# Side-chain swaps in a nanobody against a DRBM domain

The target is a DRBM domain-containing protein from the Patescibacteria group.

Target sequence: MDQKENGYRAAAKFILENVVCELPEIIEKKLYMDPKSRFQERAQEKESITPSYRVMEESGPDHDKKFVVGVYLGEELIAEGKGSSKQEAQKDAALRALENRGW

Starting nanobody, numbered sequentially like the target: EVQLLESGGGLVQPGGSLRLSCAASGRTVSNYFLAWFRQAPGKERELVSEIGPGGGTKYADSVKGRFTISRDNSKNTLYLQMNSLKPEDTAVYYCNAERLRGGLIDDYWGQGTLVTVSS

Backbone model:
Amino acid sequence: MDQKENGYRAAAKFILENVVCELPEIIEKKLYMDPKSRFQERAQEKESITPSYRVMEESGPDHDKKFVVGVYLGEELIAEGKGSSKQEAQKDAALRALENRGW
Amino acid sequence: EVQLLESGGGLVQPGGSLRLSCAASGRTVSNYFLAWFRQAPGKERELVSEIGPGGGTKYADSVKGRFTISRDNSKNTLYLQMNSLKPEDTAVYYCNAERLRGGLIDDYWGQGTLVTVSS
Repeated sequence: MDQKENGYRAAAKFILENVVCELPEIIEKKLYMDPKSRFQERAQEKESITPSYRVMEESGPDHDKKFVVGVYLGEELIAEGKGSSKQEAQKDAALRALENRGW
Repeated sequence: EVQLLESGGGLVQPGGSLRLSCAASGRTVSNYFLAWFRQAPGKERELVSEIGPGGGTKYADSVKGRFTISRDNSKNTLYLQMNSLKPEDTAVYYCNAERLRGGLIDDYWGQGTLVTVSS
């Protein structure tokens, strides 16, 4: 088991204790601003489907790649995103899907 | 090759509205990411809004709730509805079309259209 540094636990406790109550929406938004997790939650809530992601295009030299990733509900393409990594493109696709659906 | 022709810019008072259009010709752009960028005097060019081939949008924080990007693939045209305009929206607005295909990047720009928001 990787023993994480006590720093993460101490930092989290410090933030909770010293920034707490008066900024709950800001802290909650920062803690839950993972677009992939948000889109998955909304898709399951609204349509009972778990999203899937597919790399649709990959271009550029090996050290400077650009990706297009599609996010799907079943076989329906909801949005396409782009980024310099698969993870960034997935994040972009999820953000666009949230905007497109008004979620 | 794709040619982009912007229109709809002009002088408008604060609180007013404008609708920008960008007509694409030479090739259908339905598979392109379409975007509006702007460059104000003394500032770097910035993304205003982008709409993907599947219709997914994103907006700069400074324009969320005021601007709406849309595309009409049957007319091969990109739009930007700008409401509640502010002096800080004054800039040259550029249309952009980008597609990645077959390991290549297609990237096209319009000439820009000036939007001035001033009393």

All structures and effects described here come from calculation, and none from experiment.

## 1. Mutant G54->I

G54 lies in CDR2 of the starting nanobody, for which no reliable binding position is found. The swap to isoleucine outperforms the start in silico by a wide margin and becomes the baseline. I54 rests against target L77 and A79, and its backbone hydrogen-bonds to target N100. A branched hydrocarbon probably anchors the loop on this nonpolar patch of strand.

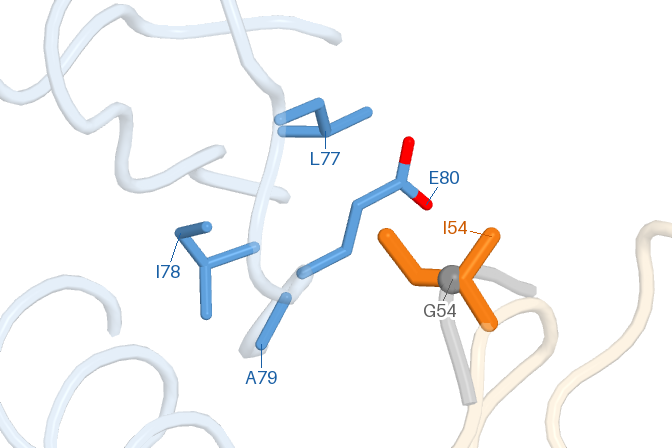
G54->I near target L77, I78, A79 and E80, with the old side chain gray, the new one orange and target residues blue. Throughout, dashed lines are the polar contacts of just the one model drawn; a bond that most other predictions lack is treated as absent in the text.

## 2. Mutant E50->K

E50, in CDR2, forms salt bridges with target K82 and R96. Lysine here is strongly disfavored by the calculation. The mutant has no dependable docking position, probably because a positive charge now faces the positive residues that glutamate attracted.

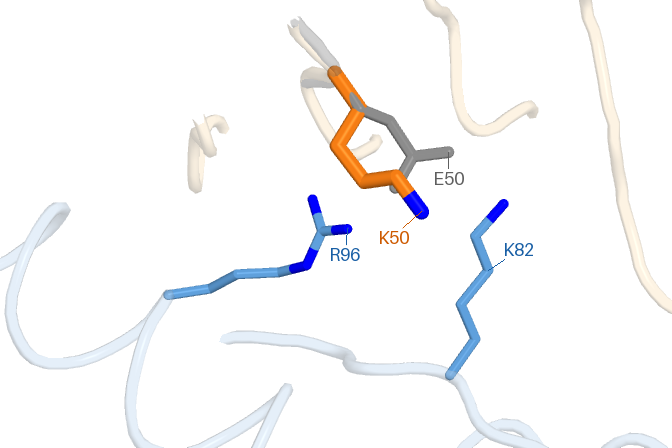
E50->K, overlaid on the baseline pose, with target K82 and R96.

## 3. Mutant G52->S

G52, in CDR2, only grazes target R96. Serine is predicted to be very harmful. It brushes target E80 and R96, while the backbones of binder I54 and G56 lose their hydrogen bonds to target N100, and binder E50 comes near the like-charged target D92. Even a small side chain seems to displace the loop.

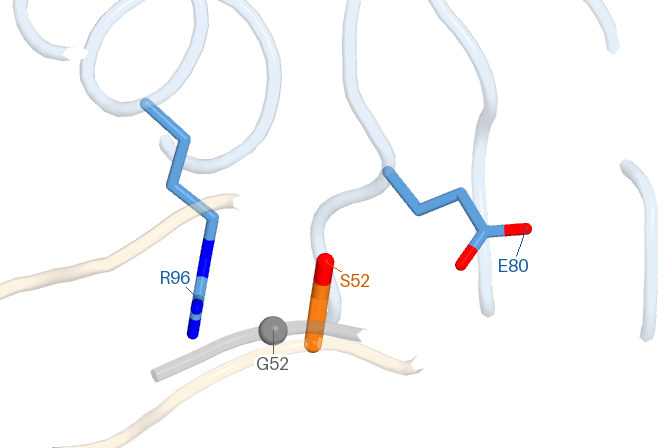
G52->S beside target E80 and R96.

## 4. Mutant I54->T

I54 covers target L77 and A79 and bonds through its backbone to N100. The threonine mutant underperforms badly in silico. T54 keeps only the L77 contact, and binder T57 loses a hydrogen bond to target E99. Threonine is branched too, but probably too short and polar for this patch.

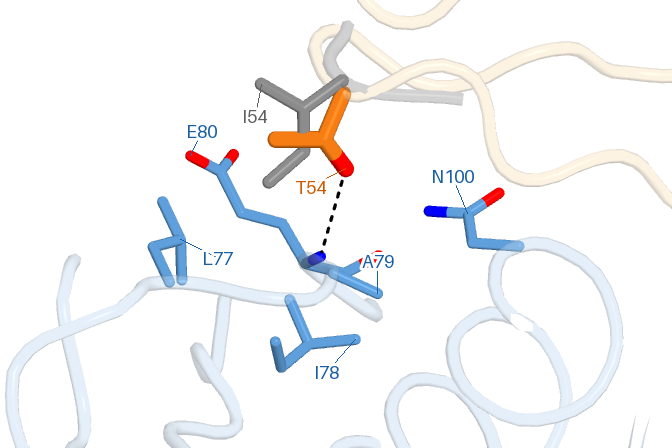
I54->T with target L77, I78, A79, E80 and N100.

## 5. Mutant P53->I

P53, in CDR2, makes slight contact with target E80. The calculation strongly disfavors isoleucine. Its own contact is just as slight, but neighboring I54 now reaches target I78, and the hydrogen bonds from binder I54 to target N100 and binder T57 to target E99 disappear. Proline's ring may help hold the turn in shape.

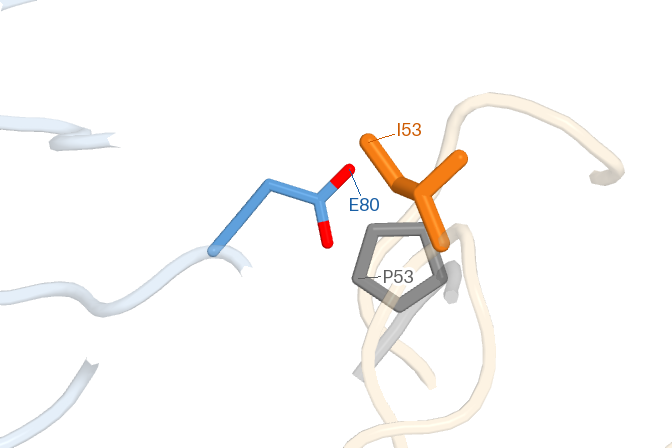
P53->I next to target E80.

## 6. Mutant G52->S, G55->L, G102->Y, G103->N

In CDR2, G52 skims target R96, and G55 skims R96 and N100. In CDR3, the G102 backbone hydrogen-bonds to target E57, and G103 lies loosely along target E57 to G60. Together the swaps are predicted to be very harmful.

L55 settles on target I78 and A79 and forms a backbone hydrogen bond with E80, but binder I54 leaves target A79 and binder F33 leaves target E80 and G81. Y102 and N103 keep the glycines' contacts. G52->S, damaging alone, could account for the result, so the other swaps cannot be judged individually.

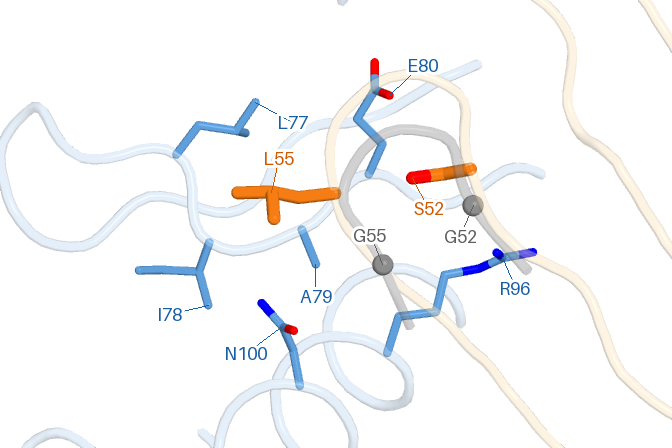
G55->L and G52->S with target L77 to E80, R96 and N100.

## 7. Mutant T57->K, L100->I, G102->D, L104->Q

T57, in CDR2, hydrogen-bonds to target E99. In CDR3, L100 lies against target E57, S59, K66, F67 and V68, while the backbones of G102 and L104 bond to target E57 and S59, respectively. The combination is favored by the calculation, and all four swaps enter the baseline.

I100 contacts target K66, V68 and K82, and D102 keeps the backbone bond despite sitting near the like-charged E57. K57 and Q104 touch the target only lightly. Binder Y59 and R101 gain contact with target E99 and E57, respectively, but CDR2 loses its backbone bonds to target N100. These mixed changes do not explain the gain, and no single swap can be credited.

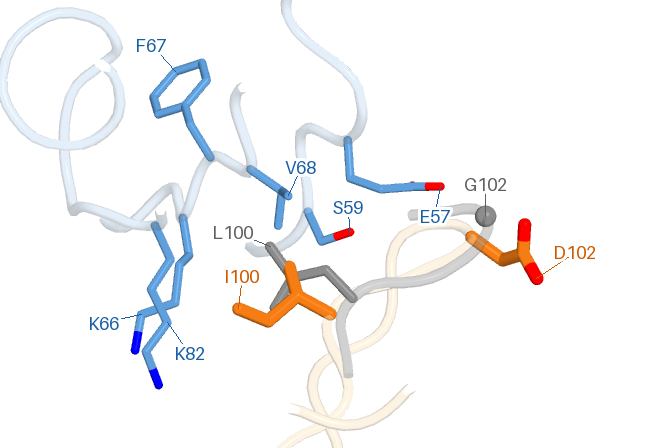
L100->I and G102->D with target E57, S59, K66, F67, V68 and K82.

## 8. Mutant K57->H

K57 lightly touches R96, E99 and N100 on the target helix. Histidine underperforms in silico. It stays in loose contact, now with target L95 as well, and binder K64 replaces Y59 as a partner for target E99. A shorter, mostly neutral ring may suit the acidic E99 less well than lysine does.

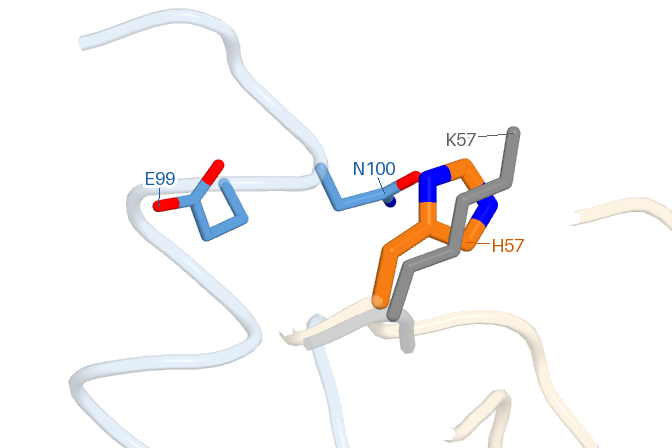
K57->H near target E99 and N100.

## 9. Mutant E50->Y

E50 still pairs with target K82 and R96. Tyrosine is predicted to be very harmful, leaving no credible model of the complex. Since a neutral ring fares badly just as lysine does, the likely common cause is loss of the negative charge, though bulk may contribute.

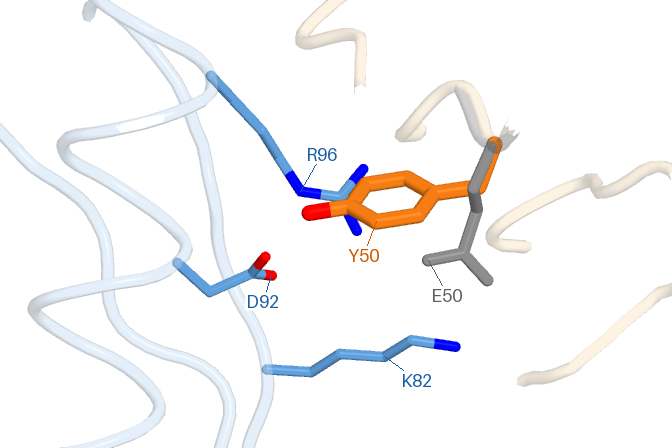
E50->Y, overlaid on the baseline pose, with target K82, D92 and R96.

## 10. Mutant G55->S

G55 makes only glancing contact with target N100. The calculation disfavors serine. The S55 backbone gains a hydrogen bond to N100, so the contacts do not explain the decline. The turn may need a backbone shape that glycine adopts more easily.

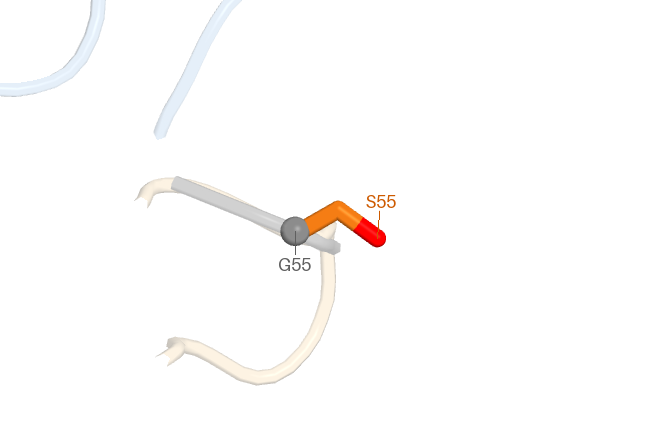
Close-up of G55->S, with no target residue near enough to be drawn.

## 11. Mutant I51->D

I51, in CDR2, has marginal contact with target R96. The aspartate mutant outperforms the baseline in silico and replaces it. D51 remains marginal and forms no salt bridge. However, binder I54 and G56 recover their backbone bonds to target N100, and binder F33 regains target G81 while leaving V68. Binder Y59 and R101 lose their recently gained contacts. The benefit is probably indirect, arising from a reseating of CDR2.

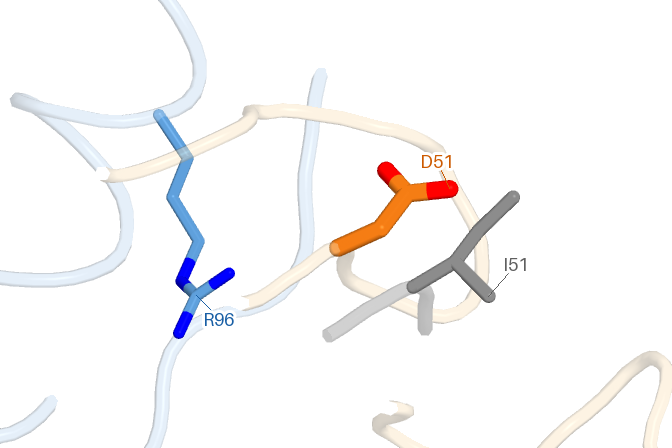
I51->D near target R96.

## 12. Mutant P53->T

P53 now sits snugly against target E80. Threonine is predicted to be harmless but no improvement, so proline stays. T53 hydrogen-bonds to E80, which may offset the loss of contact between binder F33 and target E80 and G81. Proline's ring is evidently not essential if its replacement suits E80.

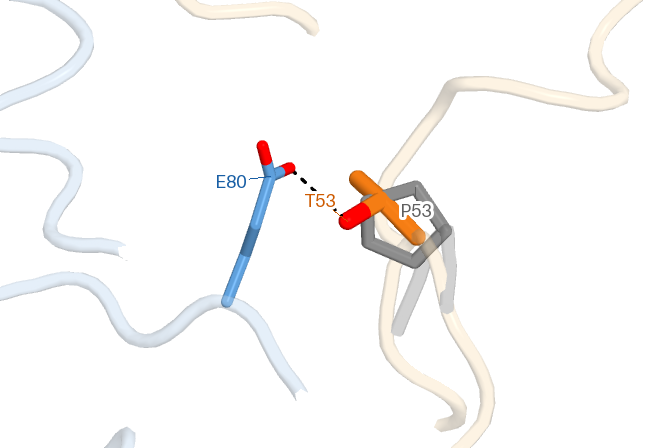
P53->T beside target E80.

## 13. Mutant G56->W

The backbone of G56, in CDR2, hydrogen-bonds to target R96 and N100. Tryptophan is heavily disfavored by the calculation. No trustworthy binding arrangement remains, probably because the large ring cannot fit where the loop approaches the helix so closely.

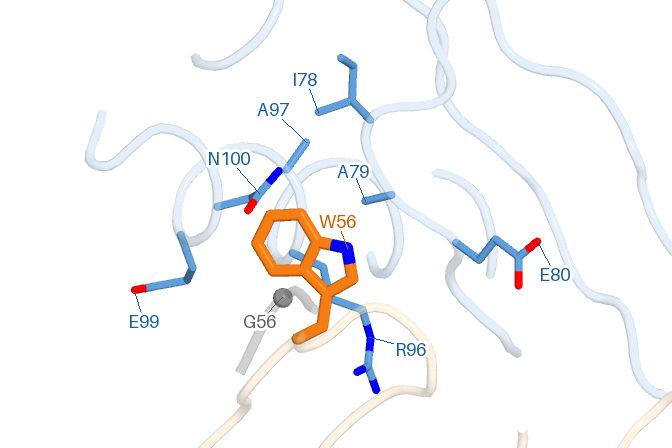
G56->W with target I78 to E80, R96, A97, E99 and N100.

## 14. Mutant P53->E

P53 leans on target E80 in the baseline. The glutamate mutant underperforms greatly in silico. E53 holds no lasting target contact, binder F33 leaves target E80 and G81, and binder I54 loses its bond to target N100. Like isoleucine, glutamate gives up the ring without gaining threonine's hydrogen bond, and it probably repels E80 as well.

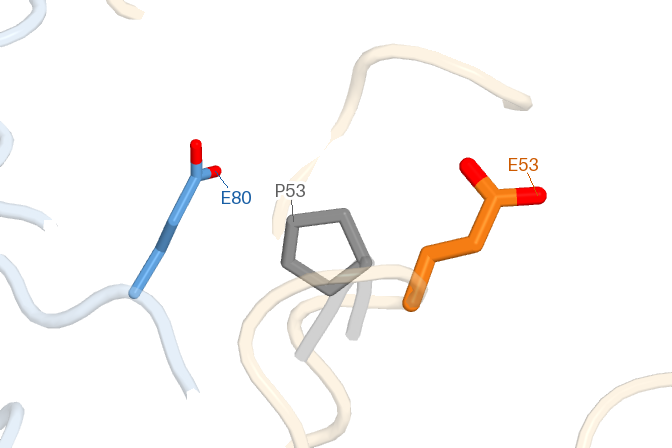
P53->E near target E80.

## 15. Mutant K57->R

K57 now lies against target E99 and hydrogen-bonds to it through the backbone. Arginine makes no appreciable difference in the calculation, and lysine is kept. R57 preserves both interactions and adds a salt bridge to E99. Either long, positive side chain seems adequate, and the bridge may be too exposed to add much.

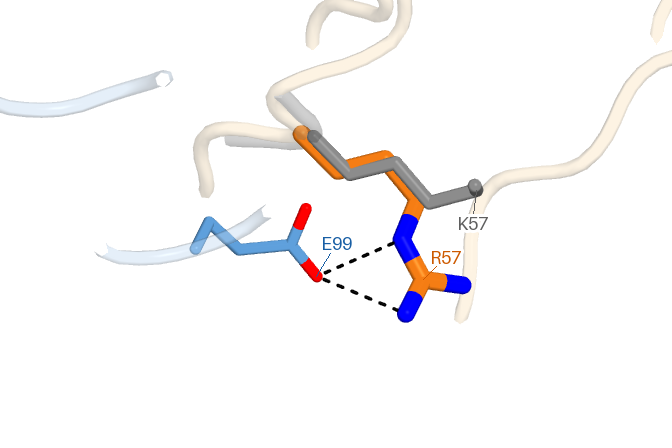
K57->R beside target E99.

## 16. Mutant G55->T

G55 brushes target R96 and N100. Threonine is predicted to be harmful. T55 brushes only N100, while binder F33 loses target G81 and binder K57 loses its backbone bond to target E99. As with serine, adding a side chain probably strains the turn.

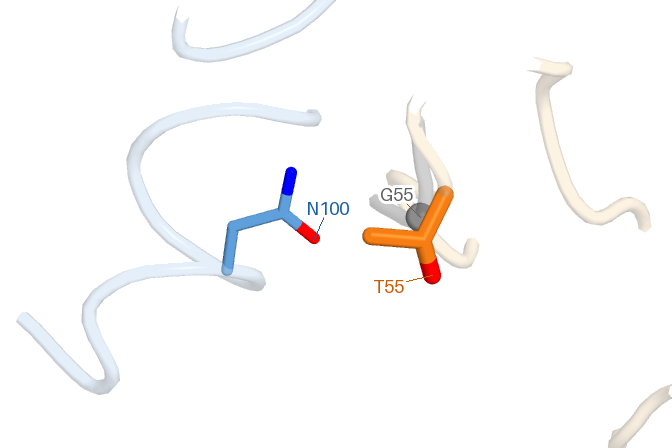
G55->T near target N100.

## What the target wants from a binder

The best design is mutant 11, which carries I51->D, G54->I, T57->K, L100->I, G102->D and L104->Q. It far outperforms the start in silico, and its interface is predicted with confidence.

Final sequence: EVQLLESGGGLVQPGGSLRLSCAASGRTVSNYFLAWFRQAPGKERELVSEDGPIGGKKYADSVKGRFTISRDNSKNTLYLQMNSLKPEDTAVYYCNAERIRDGQIDDYWGQGTLVTVSS

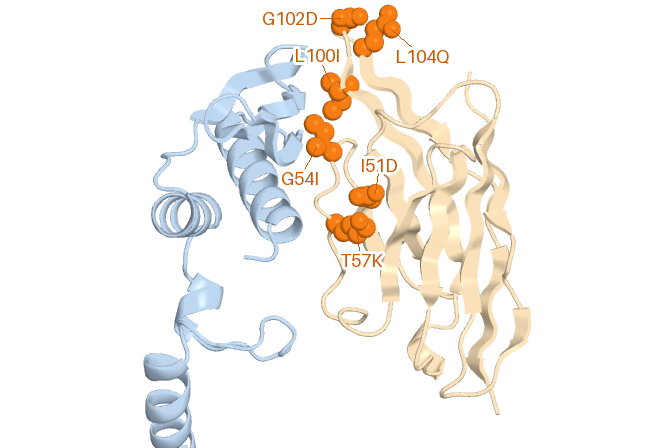
The final complex, with the target pale blue, the binder pale orange and side chains that differ from the start as orange spheres.

The predictions favor a binder whose CDR2 spans the target's strand and helix. Position 54 wants a sizable hydrophobic side chain for target L77 and A79, and position 50 wants an acid facing target K82 and R96. Position 53 accepts proline or threonine beside target E80, and position 57 accepts lysine or arginine beside target E99. Aspartate is preferred to isoleucine at 51, probably indirectly.

Other modelled contacts are not tested individually. F33, in CDR1, lies on target E80 to K82 and R96, while binder K58 and E98 form salt bridges with target D92 and K82, respectively. In CDR3, I100 and I105 supply nonpolar contact around target K66, and the backbone from 102 to 104 bonds to target E57 and S59.

The calculations argue against removing the acid at binder position 50, putting a small polar residue at 54, or placing isoleucine or glutamate at 53. They also favor keeping glycine at 52, 55 and 56, where every replacement tried is predicted to do harm.